The target is a GyrI-like small molecule binding domain-containing protein from the Terrabacteria group.

Target sequence: MKDEVKAKELGLNILSIPEKEYVIVSLQGPIPKCIHEGWKYIISYFFPKEGYRHDESPDFEVYGDGDPNSEDYKMELWVPIVKE

Starting binder sequence: MKAINVYIKKANGMLDLWYDEEKKEIDVMLVNFKGEKEIDLEELLGKPVKVREAEVGGSGPYLIDAVVAVPSVEELEEILKRISDKIEYVYIN

Backbone model:
Amino acid sequence: MKDEVKAKELGLNILSIPEKEYVIVSLQGPIPKCIHEGWKYIISYFFPKEGYRHDESPDFEVYGDGDPNSEDYKMELWVPIVKE
Amino acid sequence: MKAINVYIKKANGMLDLWYDEEKKEIDVMLVNFKGEKEIDLEELLGKPVKVREAEVGGSGPYLIDAVVAVPSVEELEEILKRISDKIEYVYIN
């Protein structure tokens, strides 16, 4: 088992993300609820409906500014996808 | 609140943990993208879990939303150490 990502981030100032196709989900609401609902939407609706699957590479939670407990809190979820 | 995002490469899944210091709890979300054997969340974390919601897309991916009591920092550290032996990627916000 390796901590390659952690070690690489500590030893290098670059993070290279290979060119990939992402679905970007705009989320609104308090954490973690908005994130849970976003993932539920992706796996239960978006993936089956559009014929995608997870690309087996890292996904990203892009946090916004402001109060994460607010109903108006906004962030994005970036999920790598590939056609089934 | 502290968030720990963990990618579990072997299961092609993701584990999100949000620690609530005031409630002494972790909100846990597990997503398994391949729909393989169900991951035993209690075994993975080494602590009892209270499942709030489980979602399954037919025979495909699944999601578990749960809560874990963490009465002390020492127990939080035990959980983090336990999952660090099983993870491929860690993102900490």

All structures and binding outcomes here were computed predictions, not laboratory measurements.

The first variant was Lys9Arg + Lys10Trp + Met29Asp + Tyr62Ile. The binder's Met29 lay against target His36 and Trp39, its Tyr62 grazed target Ile43, and neither lysine had a steady partner. Predicted binding was reduced, and the variant could not be placed reliably. Putting a charge against two aromatic rings was a plausible cause.

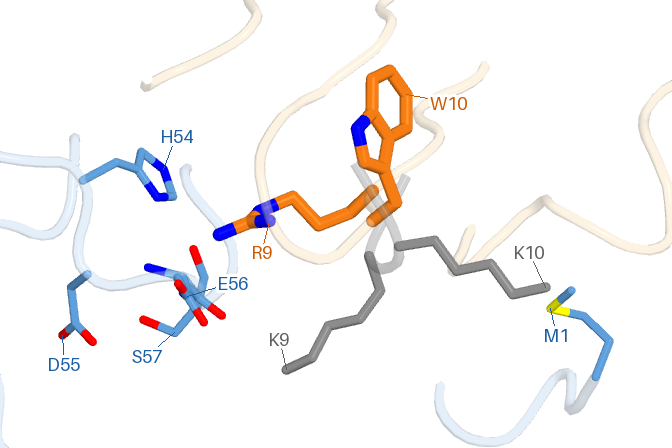
Lys9Arg + Lys10Trp overlaid on the parent pose near target His54 and Glu56, with old side chains gray, new ones orange and target residues blue. Here and below, any dashes link polar atoms that lie close in one sampled model; the text follows the consensus of the predictions, so the two can differ.

Next came Tyr7Gln + Lys10Gln + Asn12Val + Asn93Leu. The binder's Tyr7 rested on target His54, while its Asn12 and Asn93 brushed target Glu56 and Tyr63, respectively. The variant ranked about level with the parent sequence and was not kept. Its pose was too uncertain to explain why.

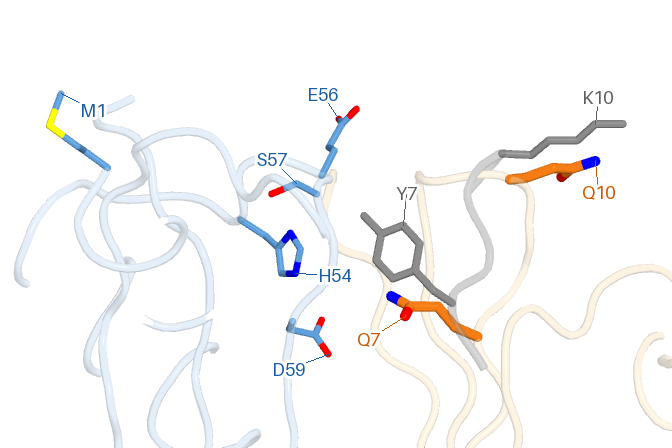
Tyr7Gln + Lys10Gln near target His54, Glu56 and Asp59.

Asp27Leu + Phe33Tyr replaced an aspartate touching target Pro32 and a ring lying on target Trp39 and His54. Predicted binding was unchanged, so the parent sequence stayed. Both contacts survived in a shifted pose, and the tyrosine added hydrogen bonds to target His54 and Asp59. Losing the bond from binder Asp65 to target His36 may have offset that gain.

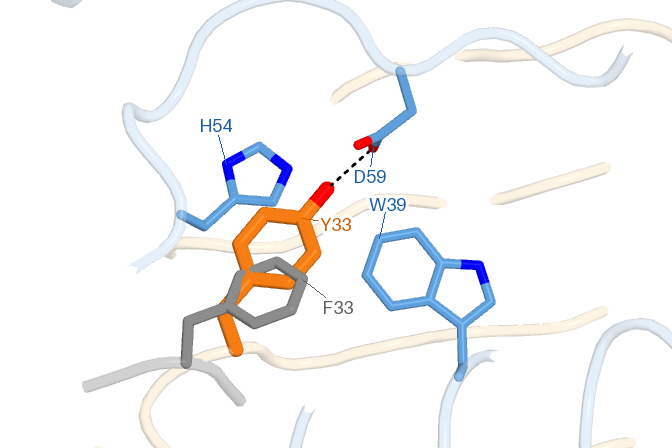
Phe33Tyr with target Trp39, His54 and Asp59.

Val31Asp + Leu63Ala altered two binder residues on target Trp39, the leucine also reaching Lys40 and Ile43 of that helix. Computed binding went down, and no dependable pose emerged. Adding a charge and shortening a side chain probably stripped the tryptophan of nonpolar cover.

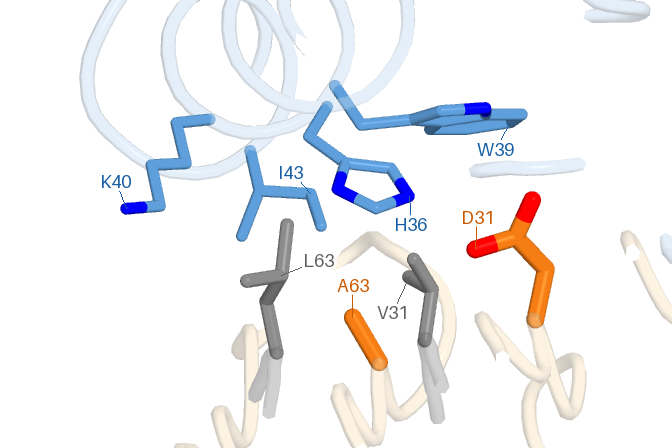
Val31Asp + Leu63Ala facing target His36, Trp39, Lys40 and Ile43.

Asn12His + Met29Leu changed the asparagine skimming target Glu56 and the methionine on target His36 and Trp39. The ranking held steady, and neither mutation was carried forward. The histidine hydrogen-bonded to Glu56 without evident benefit, while leucine kept methionine's partners, suggesting that either aliphatic chain could fit.

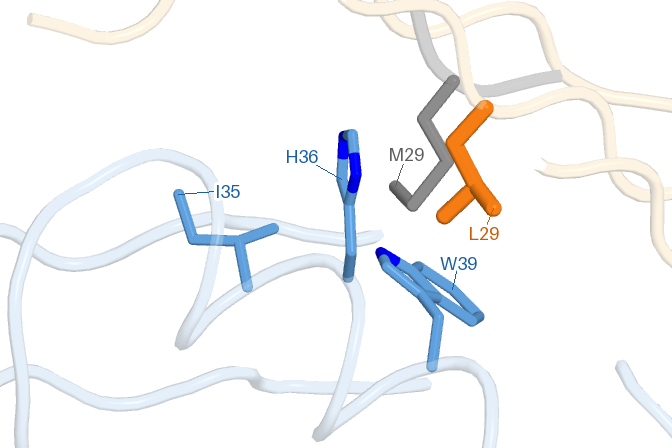
Met29Leu beside target Ile35, His36 and Trp39.

Asp27Leu + Met29Glu again involved the binder residues on target Pro32, His36 and Trp39. This variant ranked lower and lacked a trustworthy pose. Because Asp27Leu had been tolerated in another pairing, the likelier cause was the glutamate, whose charge would be costly to bury.

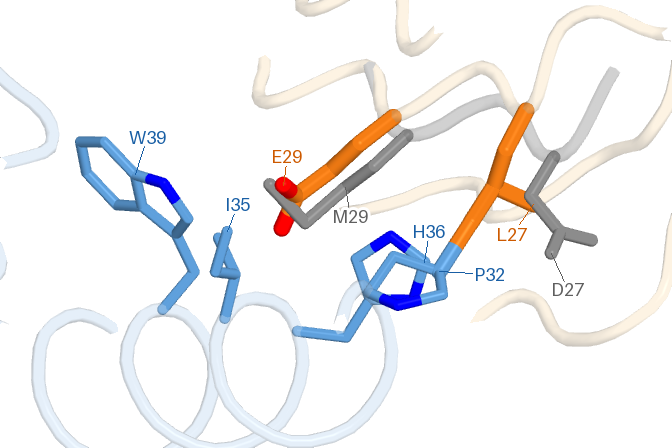
Asp27Leu + Met29Glu with target Pro32, Ile35, His36 and Trp39.

Asp27Thr + Met29Phe + Glu53Leu + Lys86Glu changed those same binder positions, along with a glutamate salt-bridged to target Lys40 and a lysine with no steady contact. Predicted binding was reduced. The placement was uncertain, but crowding by the rigid ring or removal of the salt bridge could have contributed.

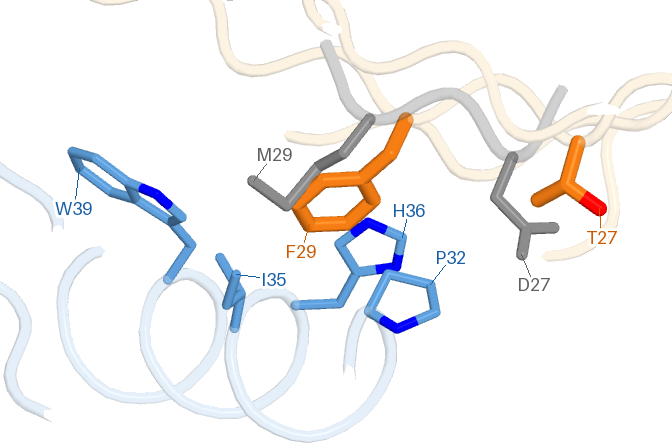
Asp27Thr + Met29Phe near target Pro32, Ile35, His36 and Trp39.

In Met14Gln + Trp18Phe, the outgoing methionine had touched target Trp39, and the tryptophan had covered target Ile31, Pro32, Ile35 and His36. Computed binding went up, and this became the parent sequence. The glutamine kept Trp39 and reached target Asp59. The phenylalanine traded His36 for target Tyr63, which also gained a hydrogen bond from binder Asn5. A smaller ring may have let the binder's sheet settle closer, though neither mutation was tested alone.

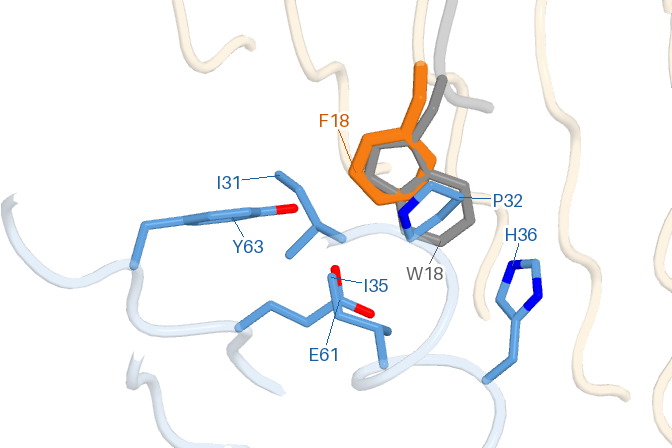
Trp18Phe among target Ile31, Pro32, Ile35, His36 and Tyr63.

Gly13Ala + Tyr62Trp replaced a glycine with no steady partner and the tyrosine grazing target Ile43. The variant ranked higher, and both mutations were kept. Neither new residue added a contact, but binder Tyr7 now met target Glu56, and binder Val31 met target Ile43. The effect was probably indirect, perhaps through alanine stiffening its strand.

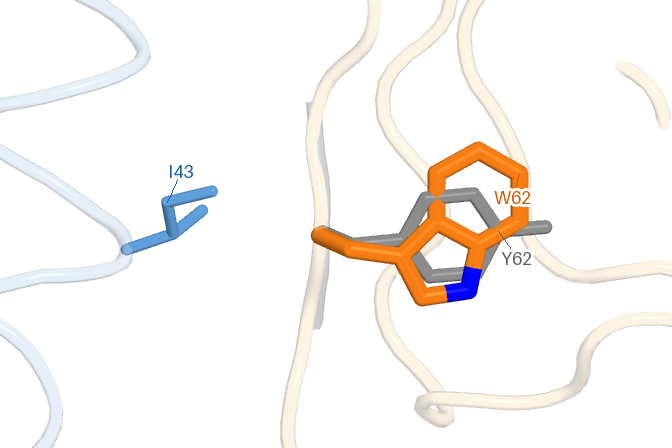
Tyr62Trp beside target Ile43.

Then came Met29Leu + Ile87Val. The methionine by now lay on target Ile35, His36 and Trp39, while the binder's isoleucine had no lasting contact. Predicted binding improved, giving a new parent sequence. The leucine sat against target Pro32, Ile35 and His36, and the valine found no partner. Since Met29Leu had earlier appeared in a neutral variant, the gain may have depended on the changed surroundings or on Ile87Val.

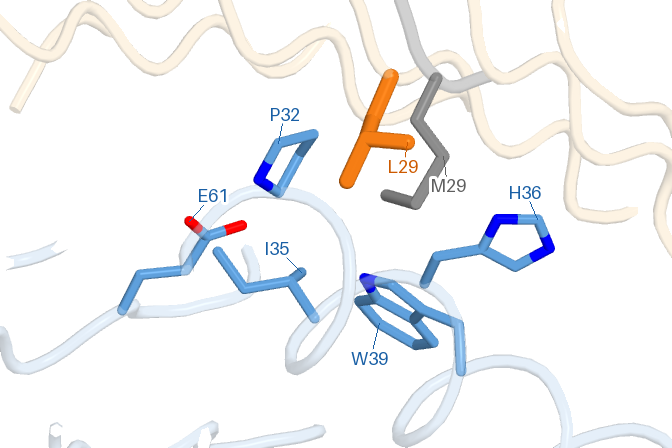
Met29Leu with target Pro32, Ile35, His36 and Trp39.

Asp16Asn + Lys37Arg + Glu53Asp + Trp62Leu followed. Binder Asp16 sat close to the like-charged target Glu61, binder Glu53 touched target His36, and the other two had no steady partners. Computed binding went up, and all four entered the parent sequence. The new asparagine hydrogen-bonded to target Trp39 and Glu61, while the new aspartate stayed on His36. Exchanging charge repulsion for an amide's hydrogen bonds was the likeliest explanation, although that mutation was not isolated.

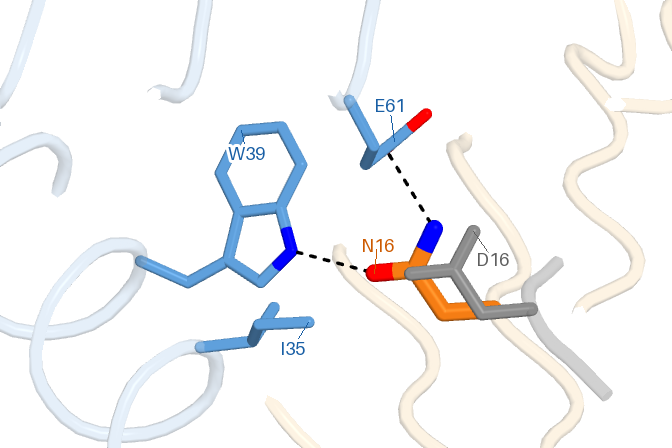
Asp16Asn near target Ile35, Trp39 and Glu61.

Tyr7Gln + Leu29Ser + Phe33Thr + Glu55Trp spanned the interface. The tyrosine had lain along target His54 and Glu56 through Pro58, and the leucine on target Ile35 and His36. The phenylalanine had contacted target Trp39, Ile43, Phe47 and His54, and the glutamate had paired with target Lys40. The variant ranked far lower. It had no reliable pose, plausibly because so much nonpolar packing vanished together with a salt bridge.

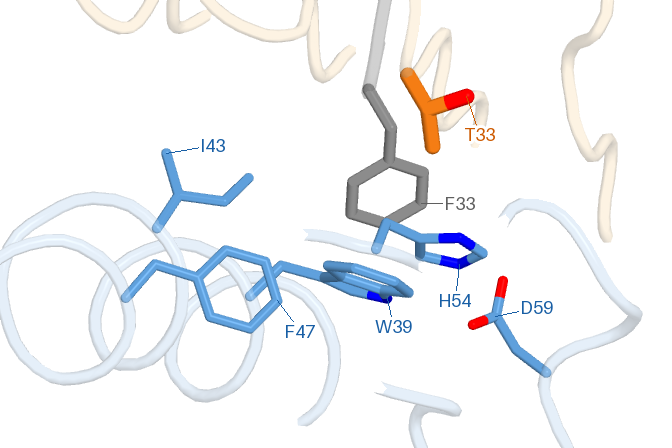
Phe33Thr among target Trp39, Ile43, Phe47 and His54.

Phe18Glu + Leu63Gly replaced the ring on target Ile31, Pro32, Ile35 and Tyr63, and the leucine on target His36, Trp39 and Lys40. Predicted binding was greatly reduced, with no convincing placement. A carboxylate presumably suited the greasy patch poorly, and glycine offered the helix no side chain.

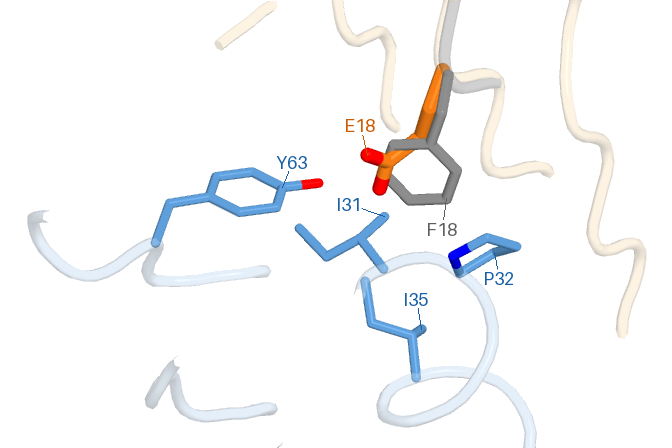
Phe18Glu overlaid on the parent pose, with target Ile31, Pro32, Ile35 and Tyr63.

In Asn5Tyr + Asp53Lys, the asparagine had touched target Glu61 and hydrogen-bonded to target Tyr63, while the aspartate had rested on target His36. Computed binding went down sharply. With the pose unresolved, the reasons were tentative: tyrosine may have been too bulky, or the new lysine repelled by target Lys40.

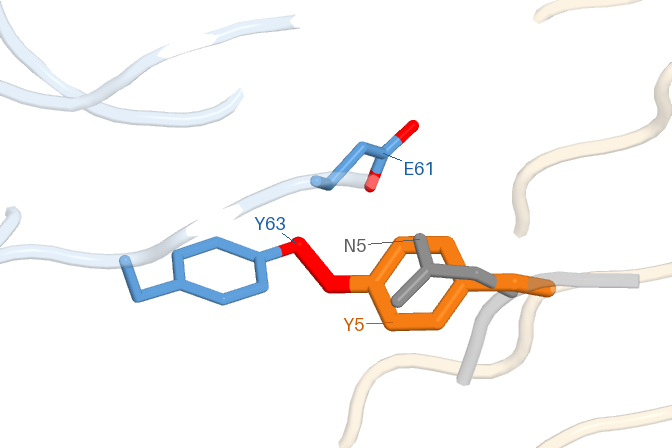
Asn5Tyr beside target Glu61 and Tyr63.

Ala3Leu + Tyr7Gln + Gln14His + Leu63Thr changed an alanine on target Tyr63, the tyrosine along the target's Glu56 loop, a glutamine bonded to target Glu61, and the leucine on target His36, Trp39 and Lys40. This ranked far below the parent sequence. The new glutamine and histidine both hydrogen-bonded to target Asp59, and the new leucine kept Tyr63, but the threonine touched only target Ile43. Added polar bonds apparently could not replace the lost packing.

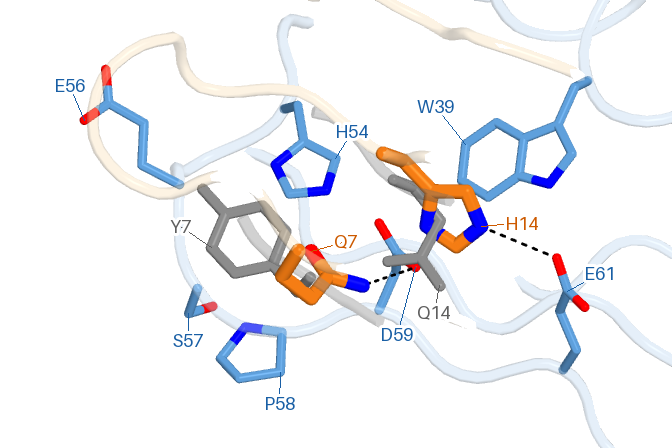
Tyr7Gln + Gln14His near target Trp39, His54, Asp59 and Glu61.

Gln14Ile + Phe18Arg replaced the glutamine contacting target Trp39, Asp59 and Glu61, and the ring on target Ile31, Pro32, Ile35 and Tyr63. Predicted binding was much reduced. The isoleucine retained only Trp39. The arginine formed a salt bridge to Glu61 and a hydrogen bond to Tyr63 but left Pro32 and Ile35, suggesting that nonpolar fit mattered more here than charge pairing.

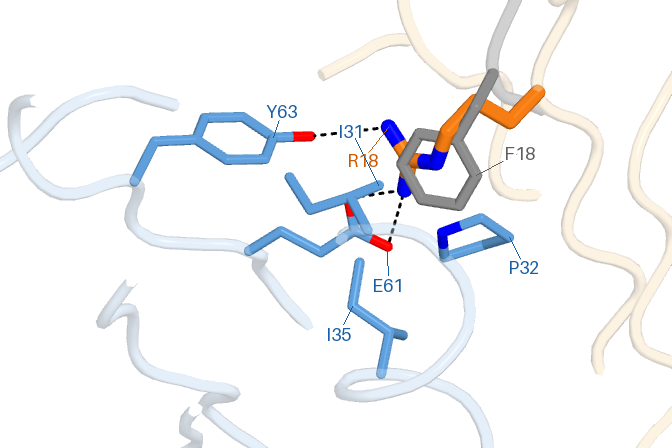
Phe18Arg with target Ile31, Pro32, Ile35, Glu61 and Tyr63.

The best design overall carried Gly13Ala + Met14Gln + Asp16Asn + Trp18Phe + Met29Leu + Lys37Arg + Glu53Asp + Tyr62Leu + Ile87Val. It ranked far higher than the start, with a confidently predicted interface.

Final binder sequence: MKAINVYIKKANAQLNLFYDEEKKEIDVLLVNFKGEREIDLEELLGKPVKVRDAEVGGSGPLLIDAVVAVPSVEELEEILKRISDKVEYVYIN

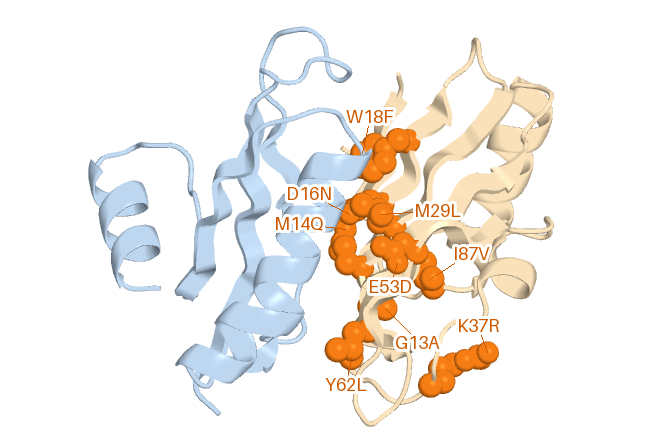
The whole final complex, with the target pale blue, the binder pale orange and side chains differing from the start as orange spheres.

The predictions favored a binder that covered the target's surface from Ile31 to Phe47 with nonpolar side chains: aromatic rings at binder positions 18 and 33, and aliphatic chains at 29, 31 and 63. Around target Glu61 and Tyr63, they favored neutral amides at binder positions 5, 14 and 16. The best design also kept Tyr7 along the target's Glu56 loop, Glu55 paired with target Lys40, and Asp65 bonded to target His36. Because mutations always came in groups, these preferences were inferences. On that basis, the predictions argued against an acid beside target Glu61, charges at binder positions 18, 29 or 31, shrinking binder Leu63, and giving up broad packing for extra polar bonds.